User: What chemical problem does the DUF2383 domain-containing protein from Desulfobacter pose for a nanobody?

Target: MDKKRTLKTLDQLIQLETKAVRTYDQALETVTDSVIRAQLEDLKARHADHAEQLSSEVLKMANEMIAKHWDAITSAALREPLPDCGPKIRIVANG

Starting nanobody: QVQLVESGGGLVQPGRSLRLSCAASGYISPAAPRAWYRQAPGKQRELVASISLLGGTDYADSVKGRFTISRDNGKNTVYLQMNSLKPEDTAVYYCNVEFYNYWGQGTQVTVSS

Folding the sequences together gives this model.
């Protein structure tokens, strides 16, 4: 089933982006040069943005799978819109 | 608004076990990884363990083989099973939702004779 395998791959990519953000946070603990710090913050922000995009796709796919299952059971009285994605991912200064 | 509440901390002897729980109120994306961090006095906060939606885990080297992170999707709760506790595990433990900067207030774990 391609959707289950895709979901797992996206989850793995989210883990990689999360580790990257933490690595930049660790570097920012020791780097004092203001220009280099600004570059590291920018790179960290790009990884956090990728994680947000991947998380949005995972949530969409998971919600579509839940909605399909719900419709097949025909519980129309409890039919509701799928939950939205959470707030946008922010750069964590001190996570 | 999202609130995270840790529980299960306490004072224990070395070699014993504790299980921490983190219950969430409010909506949190299931796709966001959950994590435990800890901070000992005078030290920086450090990652202890992280778990993804599908159960992928990441552990600090200092706790590998002793601690286990898990999550209960139905209860919106994350756990940290801490076995073979050592005095150096003494810290305030914080529950965290990655990317969204949601943090609990912390629970104290003290490992001492």
């Amino acid at each position: 089933m391609d959707k289950k395998r895709t979901l797992k791959t996206l989850d793995q990519l989210i883990q990689l982006e999360t580790k990257a953000v933490r690595t930049y946070d660790q570097a920012l603990e020791t780097v004092t040069d203001s220009v280099i710090r600004a570059q590291l913050e920018d790179l960290k922000a790009r990884h956090a943005d990728h994680a947000e995009q991947l998380s949005s796709e995972v949530l969409k796919m998971a919600n579509e799978m839940i909605a399909k299952h719900w419709d097949a059971i025909t519980s129309a009285a409890l039919r509701e819109p799928l939950p939205d994605c959470g707030p946008k991912i922010r750069i964590v200064a001190n996570g | 608004q999202v609130q995270l509440v840790e529980s299960g901390g306490g004072l224990v002897q070395p070699g014993r076990s504790l299980r921490l729980s983190c219950a969430a109120s409010g909506y949190i994306s299931p796709a966001a990884p959950r994590a435990w961090y800890r901070q000992a006095p005078g030290k920086q906060r450090e990652l202890v363990a992280s778990i993804s939606l599908l159960g992928g885990t990441d552990y600090a080297d200092s706790v590998k083989g002793r601690f286990t992170i898990s999550r209960d999707n139905g209860k919106n709760t994350v756990y940290l099973q801490m076995n073979s506790l050592k005095p150096e595990d003494t810290a305030v433990y914080y529950c965290n939702v990655e990317f969204y900067n949601y943090w609990g207030q912390g629970t104290q774990v003290t490992v001492s004779s």

Expert: The site is largely helical and mixes hydrophobic side chains with polar and charged ones, so a binder must cover greasy patches while giving hydrogen-bond partners to their neighbors. All structures and binding effects here are computed, not measured. Numbering runs sequentially along each chain, without an antibody scheme.

User: What does A32L do in the binder's CDR1?

Expert: A32 has no steady contact with the target. With leucine, the modelled interface improves, making this the best design so far. L32 only grazes target S55, but the pose shifts and the CDR2 backbone gains hydrogen bonds, from L53 and L54 to target D11 and from G56 to target Q15. The benefit probably comes from this reseating.

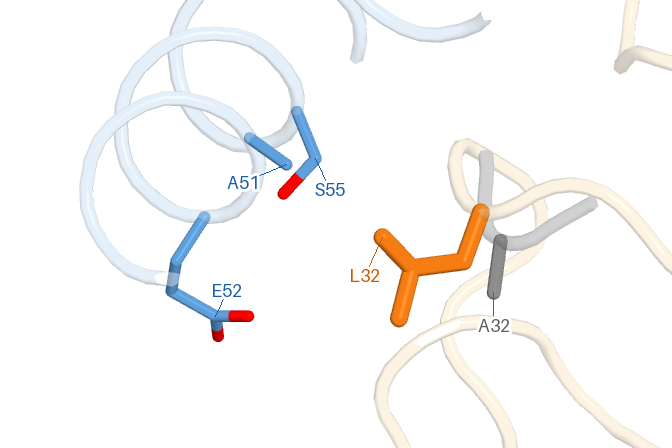
A32L near target A51, E52 and S55, with the old side chain gray, the new one orange and target residues blue. These views use one predicted model apiece and draw its polar contacts as dashes; only those that persist from model to model count as bonds in the text.

User: What about adding Y27L/G56D?

Expert: Y27 in CDR1 brushes target L59, while G56 bonds through its backbone to target Q15. This mutant is predicted to bind more weakly and is dropped. L27 makes no steady contact. D56 hydrogen-bonds to Q15 but sits near target D11, and the L54 backbone bond to D11 disappears. Charge repulsion is plausible, though neither substitution is tested alone.

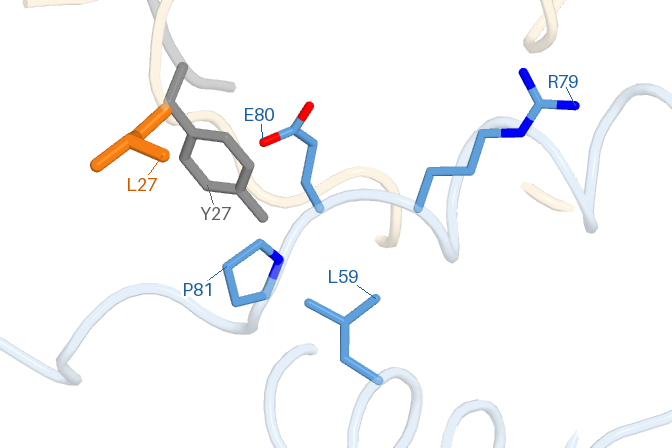
Y27L with target L59, R79, E80 and P81.

User: And A31G by itself?

Expert: A31 in CDR1 packs against target S55, V58 and L59. Predicted binding is weaker, so alanine stays. Glycine touches that patch only lightly, and the shifted pose gains a hydrogen bond from binder S29 to target S55 but loses the one from G56 to Q15. In this setting, the methyl group seems to help seat the loop.

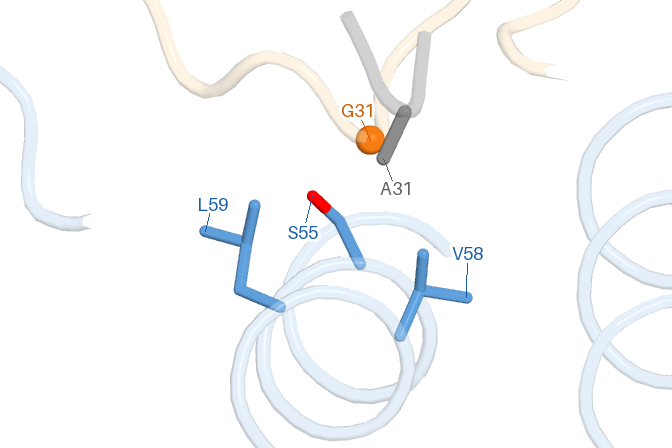
A31G with target S55, V58 and L59.

User: How does L54N/G56Y fare in CDR2?

Expert: L54 lies against target L7, K8 and D11, and the backbones of L54 and G56 bond to D11 and Q15, respectively. The mutant is a far poorer predicted binder and is discarded. No reliable pose emerges, so its contacts are unknown. Lost hydrophobic packing or crowding by tyrosine could be responsible.

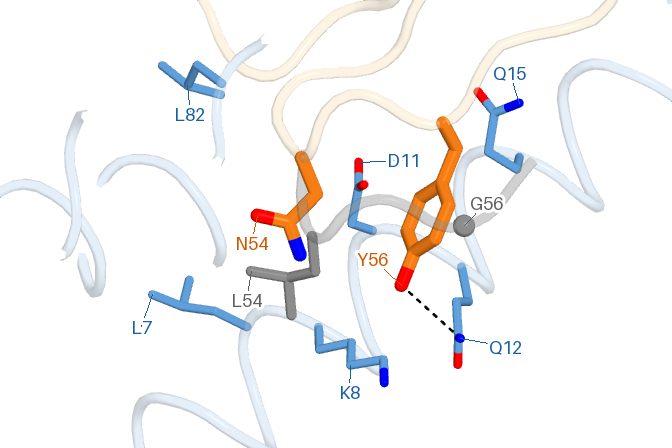
L54N/G56Y with target L7, K8, D11, Q12, Q15 and L82.

User: What if the only change is G56H?

Expert: G56 offers target Q15 just its backbone. The modelled interface deteriorates, and glycine is kept. H56 preserves that bond in a shifted pose, so the contacts do not explain the result. Since every mutant replacing G56 fares worse, this turn may favor glycine's small size or backbone freedom.

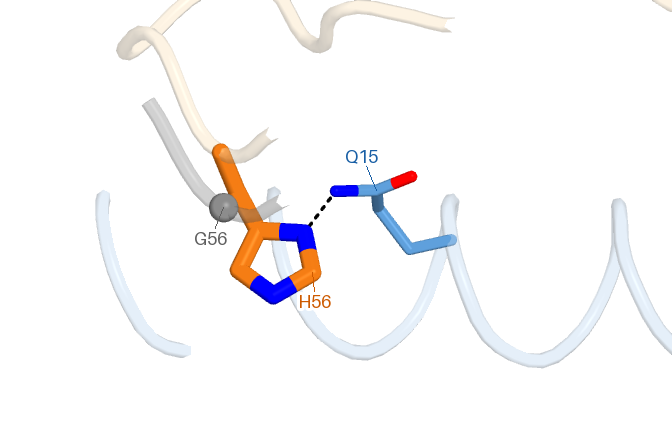
G56H with target Q15.

User: What happens with A31G/D58S?

Expert: A31 rests on target S55, V58 and L59, and D58 in CDR2 forms a salt bridge with target R22. Predicted binding is much weaker, with no dependable pose, and the pair is rejected. The drop exceeds that of A31G alone, suggesting that D58 matters, probably because serine cannot balance arginine's charge.

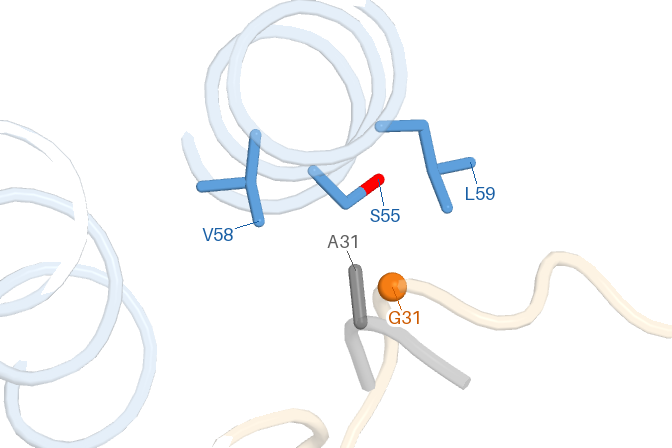
A31G with target S55, V58 and L59.

User: How about L53F/F99A?

Expert: L53 in CDR2 bonds to target D11 through its backbone, while F99 in CDR3 packs against target E17, T18, V21, A48 and A51. This mutant is predicted to bind more tightly and becomes the best design so far. F53 keeps the backbone bond and reaches target V58, A62, P87 and I91, a nonpolar group suited to an aromatic ring. A99 retains only A48. As the pose shifts, binder Y100 settles against target E52, and binder S50 loses its hydrogen bond to R22. The new packing may outweigh the losses, but the two effects cannot be separated.

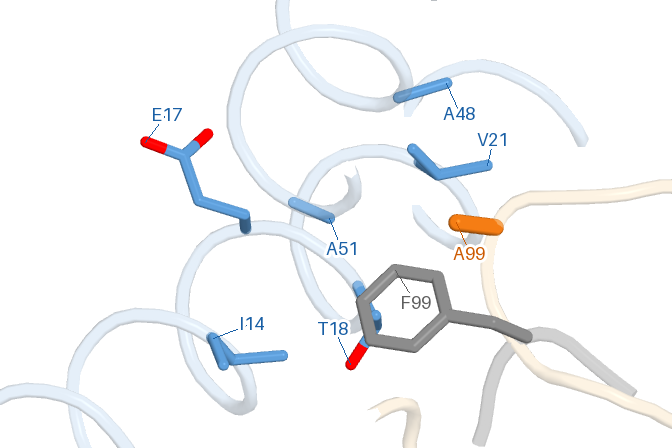
F99A with target I14, E17, T18, V21, A48 and A51.

User: What does A31Y/S52Q do to that design?

Expert: A31 sits against target S55, V58 and L59, and S52 in CDR2 hydrogen-bonds to target D11 while touching Q15. The pair is predicted to be very harmful and is set aside. No trustworthy pose is found. Both substitutions enlarge small interface residues, so crowding is a reasonable guess at either position.

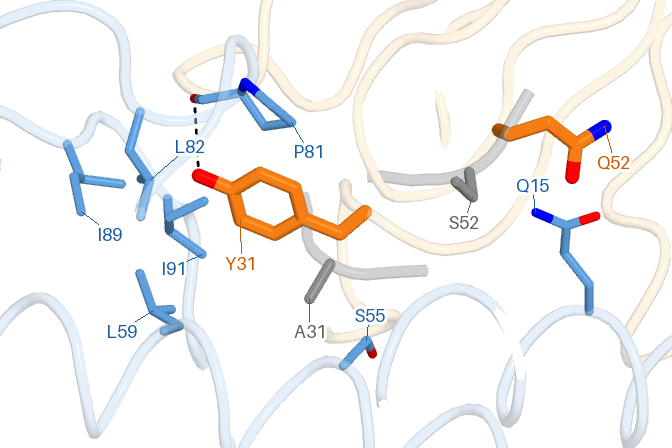
A31Y/S52Q with target Q15, S55, L59, P81, L82, I89 and I91.

User: And L54W?

Expert: L54 covers target L7, K8 and D11. Tryptophan gives a poorer predicted binder, so leucine remains. W54 keeps those contacts and the backbone bond to D11, and even reaches target K4, but the pose moves. The contacts offer no clear explanation, although the larger ring may fit less comfortably.

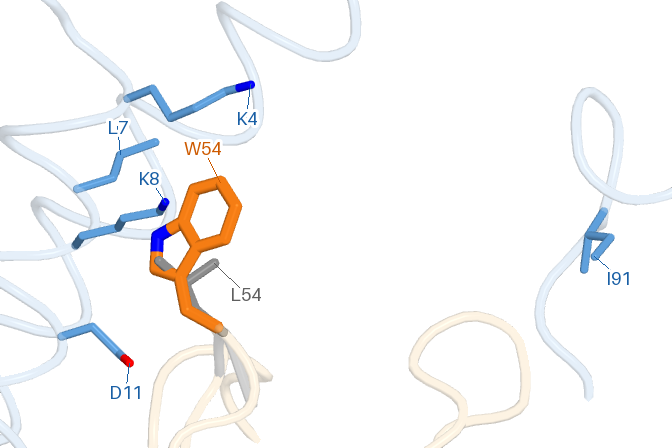
L54W with target K4, L7, K8, D11 and I91.

User: What comes of L32T/L54N?

Expert: L32 now packs against target A51 and S55, and L54 against L7, K8 and D11. The mutant is predicted to bind far more weakly, has no reliable pose and is not kept. Both leucines give way to smaller, polar residues. Both mutants containing L54N fare very poorly, which casts suspicion on it, though it never appears alone.

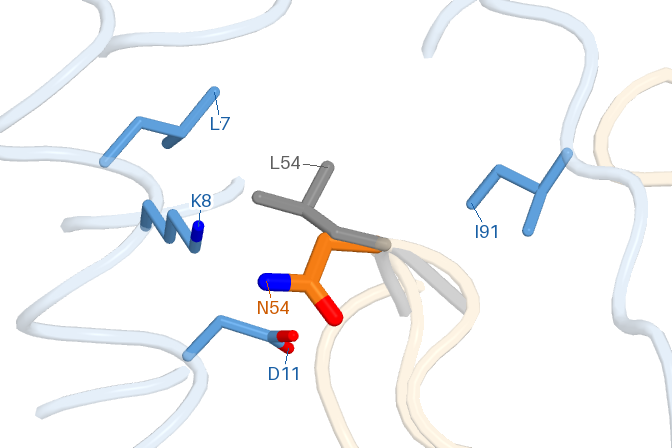
L54N, with the mutant laid onto the earlier design's pose, beside target L7, K8, D11 and I91.

User: What about A31G/Y100T?

Expert: A31 contacts target S55, V58 and L59, and Y100 in CDR3 leans on target E52. The modelled interface improves, and this is now the best design so far. G31 and T100 touch the target only lightly, but binder S29 gains a hydrogen bond to S55 and L32 now packs against E52. Trimming these side chains may let their neighbors settle in. A31G alone is unfavorable in the earlier design, so the difference could lie in Y100T or in the L53F/F99A background.

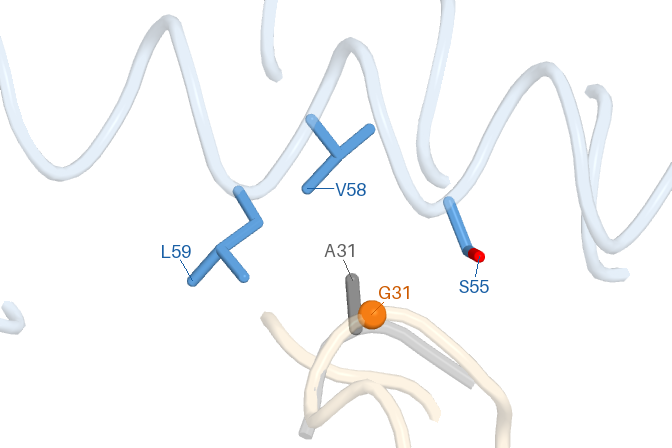
A31G with target S55, V58 and L59.

User: What does S50W do in CDR2?

Expert: S50 makes only slight contact with target R22. The substitution is predicted to be harmful, so serine stays. W50 packs against target Q15 and K19, but the pose shifts. Despite new hydrogen bonds elsewhere, the binder loses the D58 salt bridge to R22, the G56 bond to Q15 and the L32 contact with E52. The bulky ring probably displaces more useful interactions than it creates.

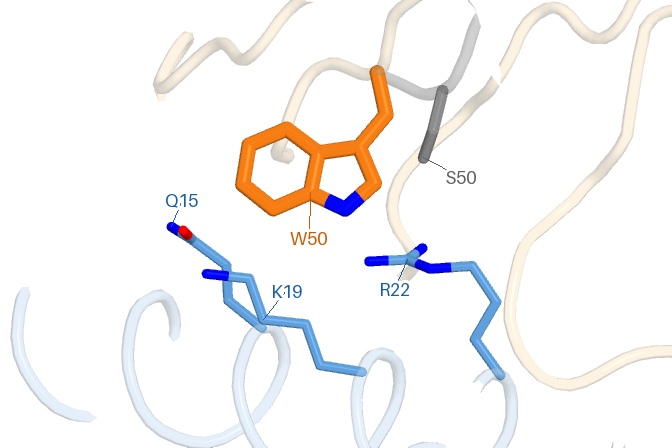
S50W with target Q15, K19 and R22.

User: And P33V in CDR1?

Expert: P33 rests on target I14 and T18. Predicted binding is about the same, and proline is retained. V33 touches Q15 and T18 instead. The backbones of binder G31 and L32 gain bonds to target S55, while F53 loses A62 and G56 loses Q15. These gains and losses appear to cancel.

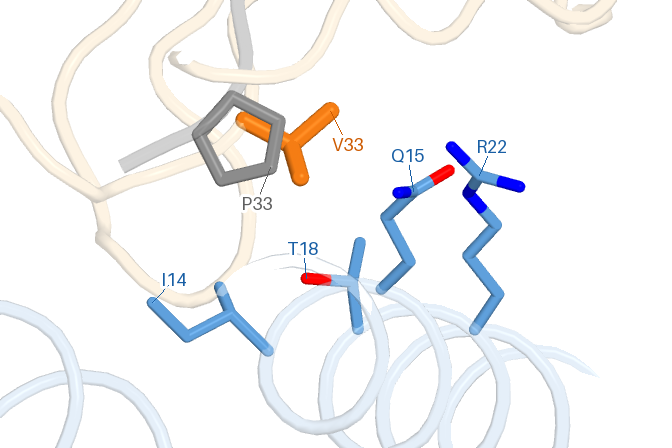
P33V, with the old binder laid onto the new pose, beside target I14, Q15, T18 and R22.

User: How does G55D fare?

Expert: G55 in CDR2 skims target I91 and A93. The substitution is predicted to be harmless but brings no gain, so it is not adopted. D55 has no steady target contact, which may be why its charge is tolerated. The pose shifts, with framework Q44 meeting target E29 and G56 losing its bond to Q15.

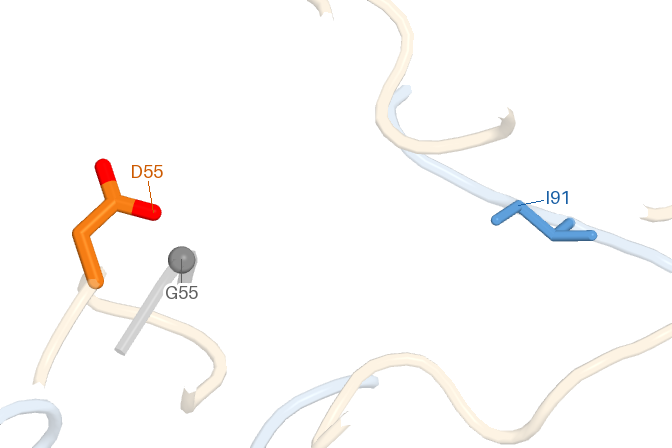
G55D with target I91.

User: What about Y59N?

Expert: Y59 in CDR2 lies against G95 at the target's C-terminus. The modelled interface is essentially no better or worse, and tyrosine stays. N59 makes no steady contact in the shifted pose, suggesting that this peripheral packing contributes little.

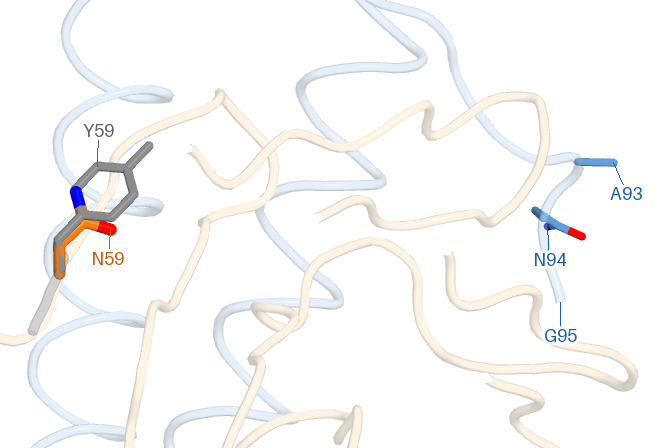
Y59N with target A93, N94 and G95.

User: And L32R/G55F?

Expert: L32 packs against target A51, E52 and S55, while G55 lightly touches I91 and A93. This mutant is predicted to bind more weakly and is dropped. R32 forms a salt bridge with E52 and F55 reaches target E80, but the pose moves, and the binder's S29, F53 and G56 lose contacts with S55, A62 and Q15, respectively. The new charge pair apparently fails to compensate, though either substitution could cause the shift.

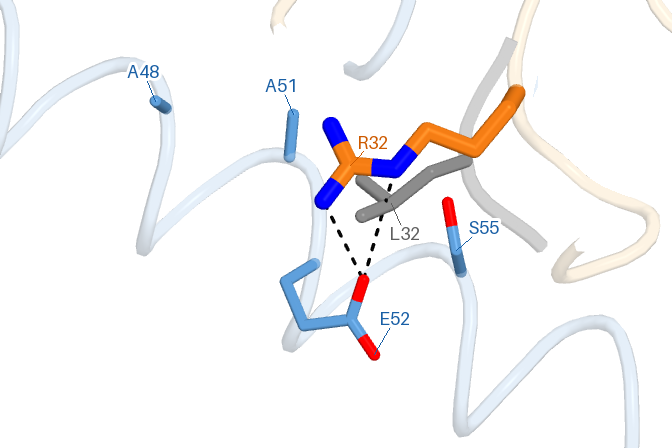
L32R with target A48, A51, E52 and S55.

User: Which design comes out best overall?

Expert: The one carrying A31G/A32L/L53F/F99A/Y100T. It is a far better predicted binder than the starting nanobody, although its modelled interface is only moderately confident.

Final nanobody: QVQLVESGGGLVQPGRSLRLSCAASGYISPGLPRAWYRQAPGKQRELVASISFLGGTDYADSVKGRFTISRDNGKNTVYLQMNSLKPEDTAVYYCNVEATNYWGQGTQVTVSS

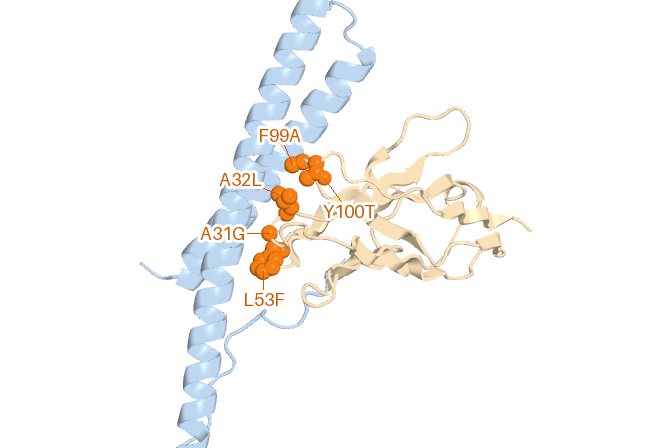
The whole final complex, with the target pale blue, the binder pale orange and side chains that differ from the start as orange spheres.

User: What does this target want from a binder?

Expert: The predictions favor a CDR2 whose backbone hydrogen-bonds to target D11 and Q15, with a small polar S52 and glycine at 56. Around it they favor hydrophobic packing, with L54 on target L7 and K8, and F53 on V58 and A62. The binder's acidic D58 and E98 pair with target R22.

In CDR1, the favored arrangement has leucine at 32 against target A51, E52 and S55, serine at 29 bonding to S55, and proline or valine at 33 over T18. Position 31 seems to need a small residue, with the choice depending on the rest of the design. Small residues at 99 and 100 are compatible with this pose, and framework residues 70 to 72 lie along target R90 to V92.

The predictions argue against tryptophan at binder positions 50 or 54 and against replacing G56. Less certainly, they disfavor asparagine at 54, bulk at 31 or 52, and losing the charge at 58. An added contact is a poor bargain when it displaces the ones already holding the pose.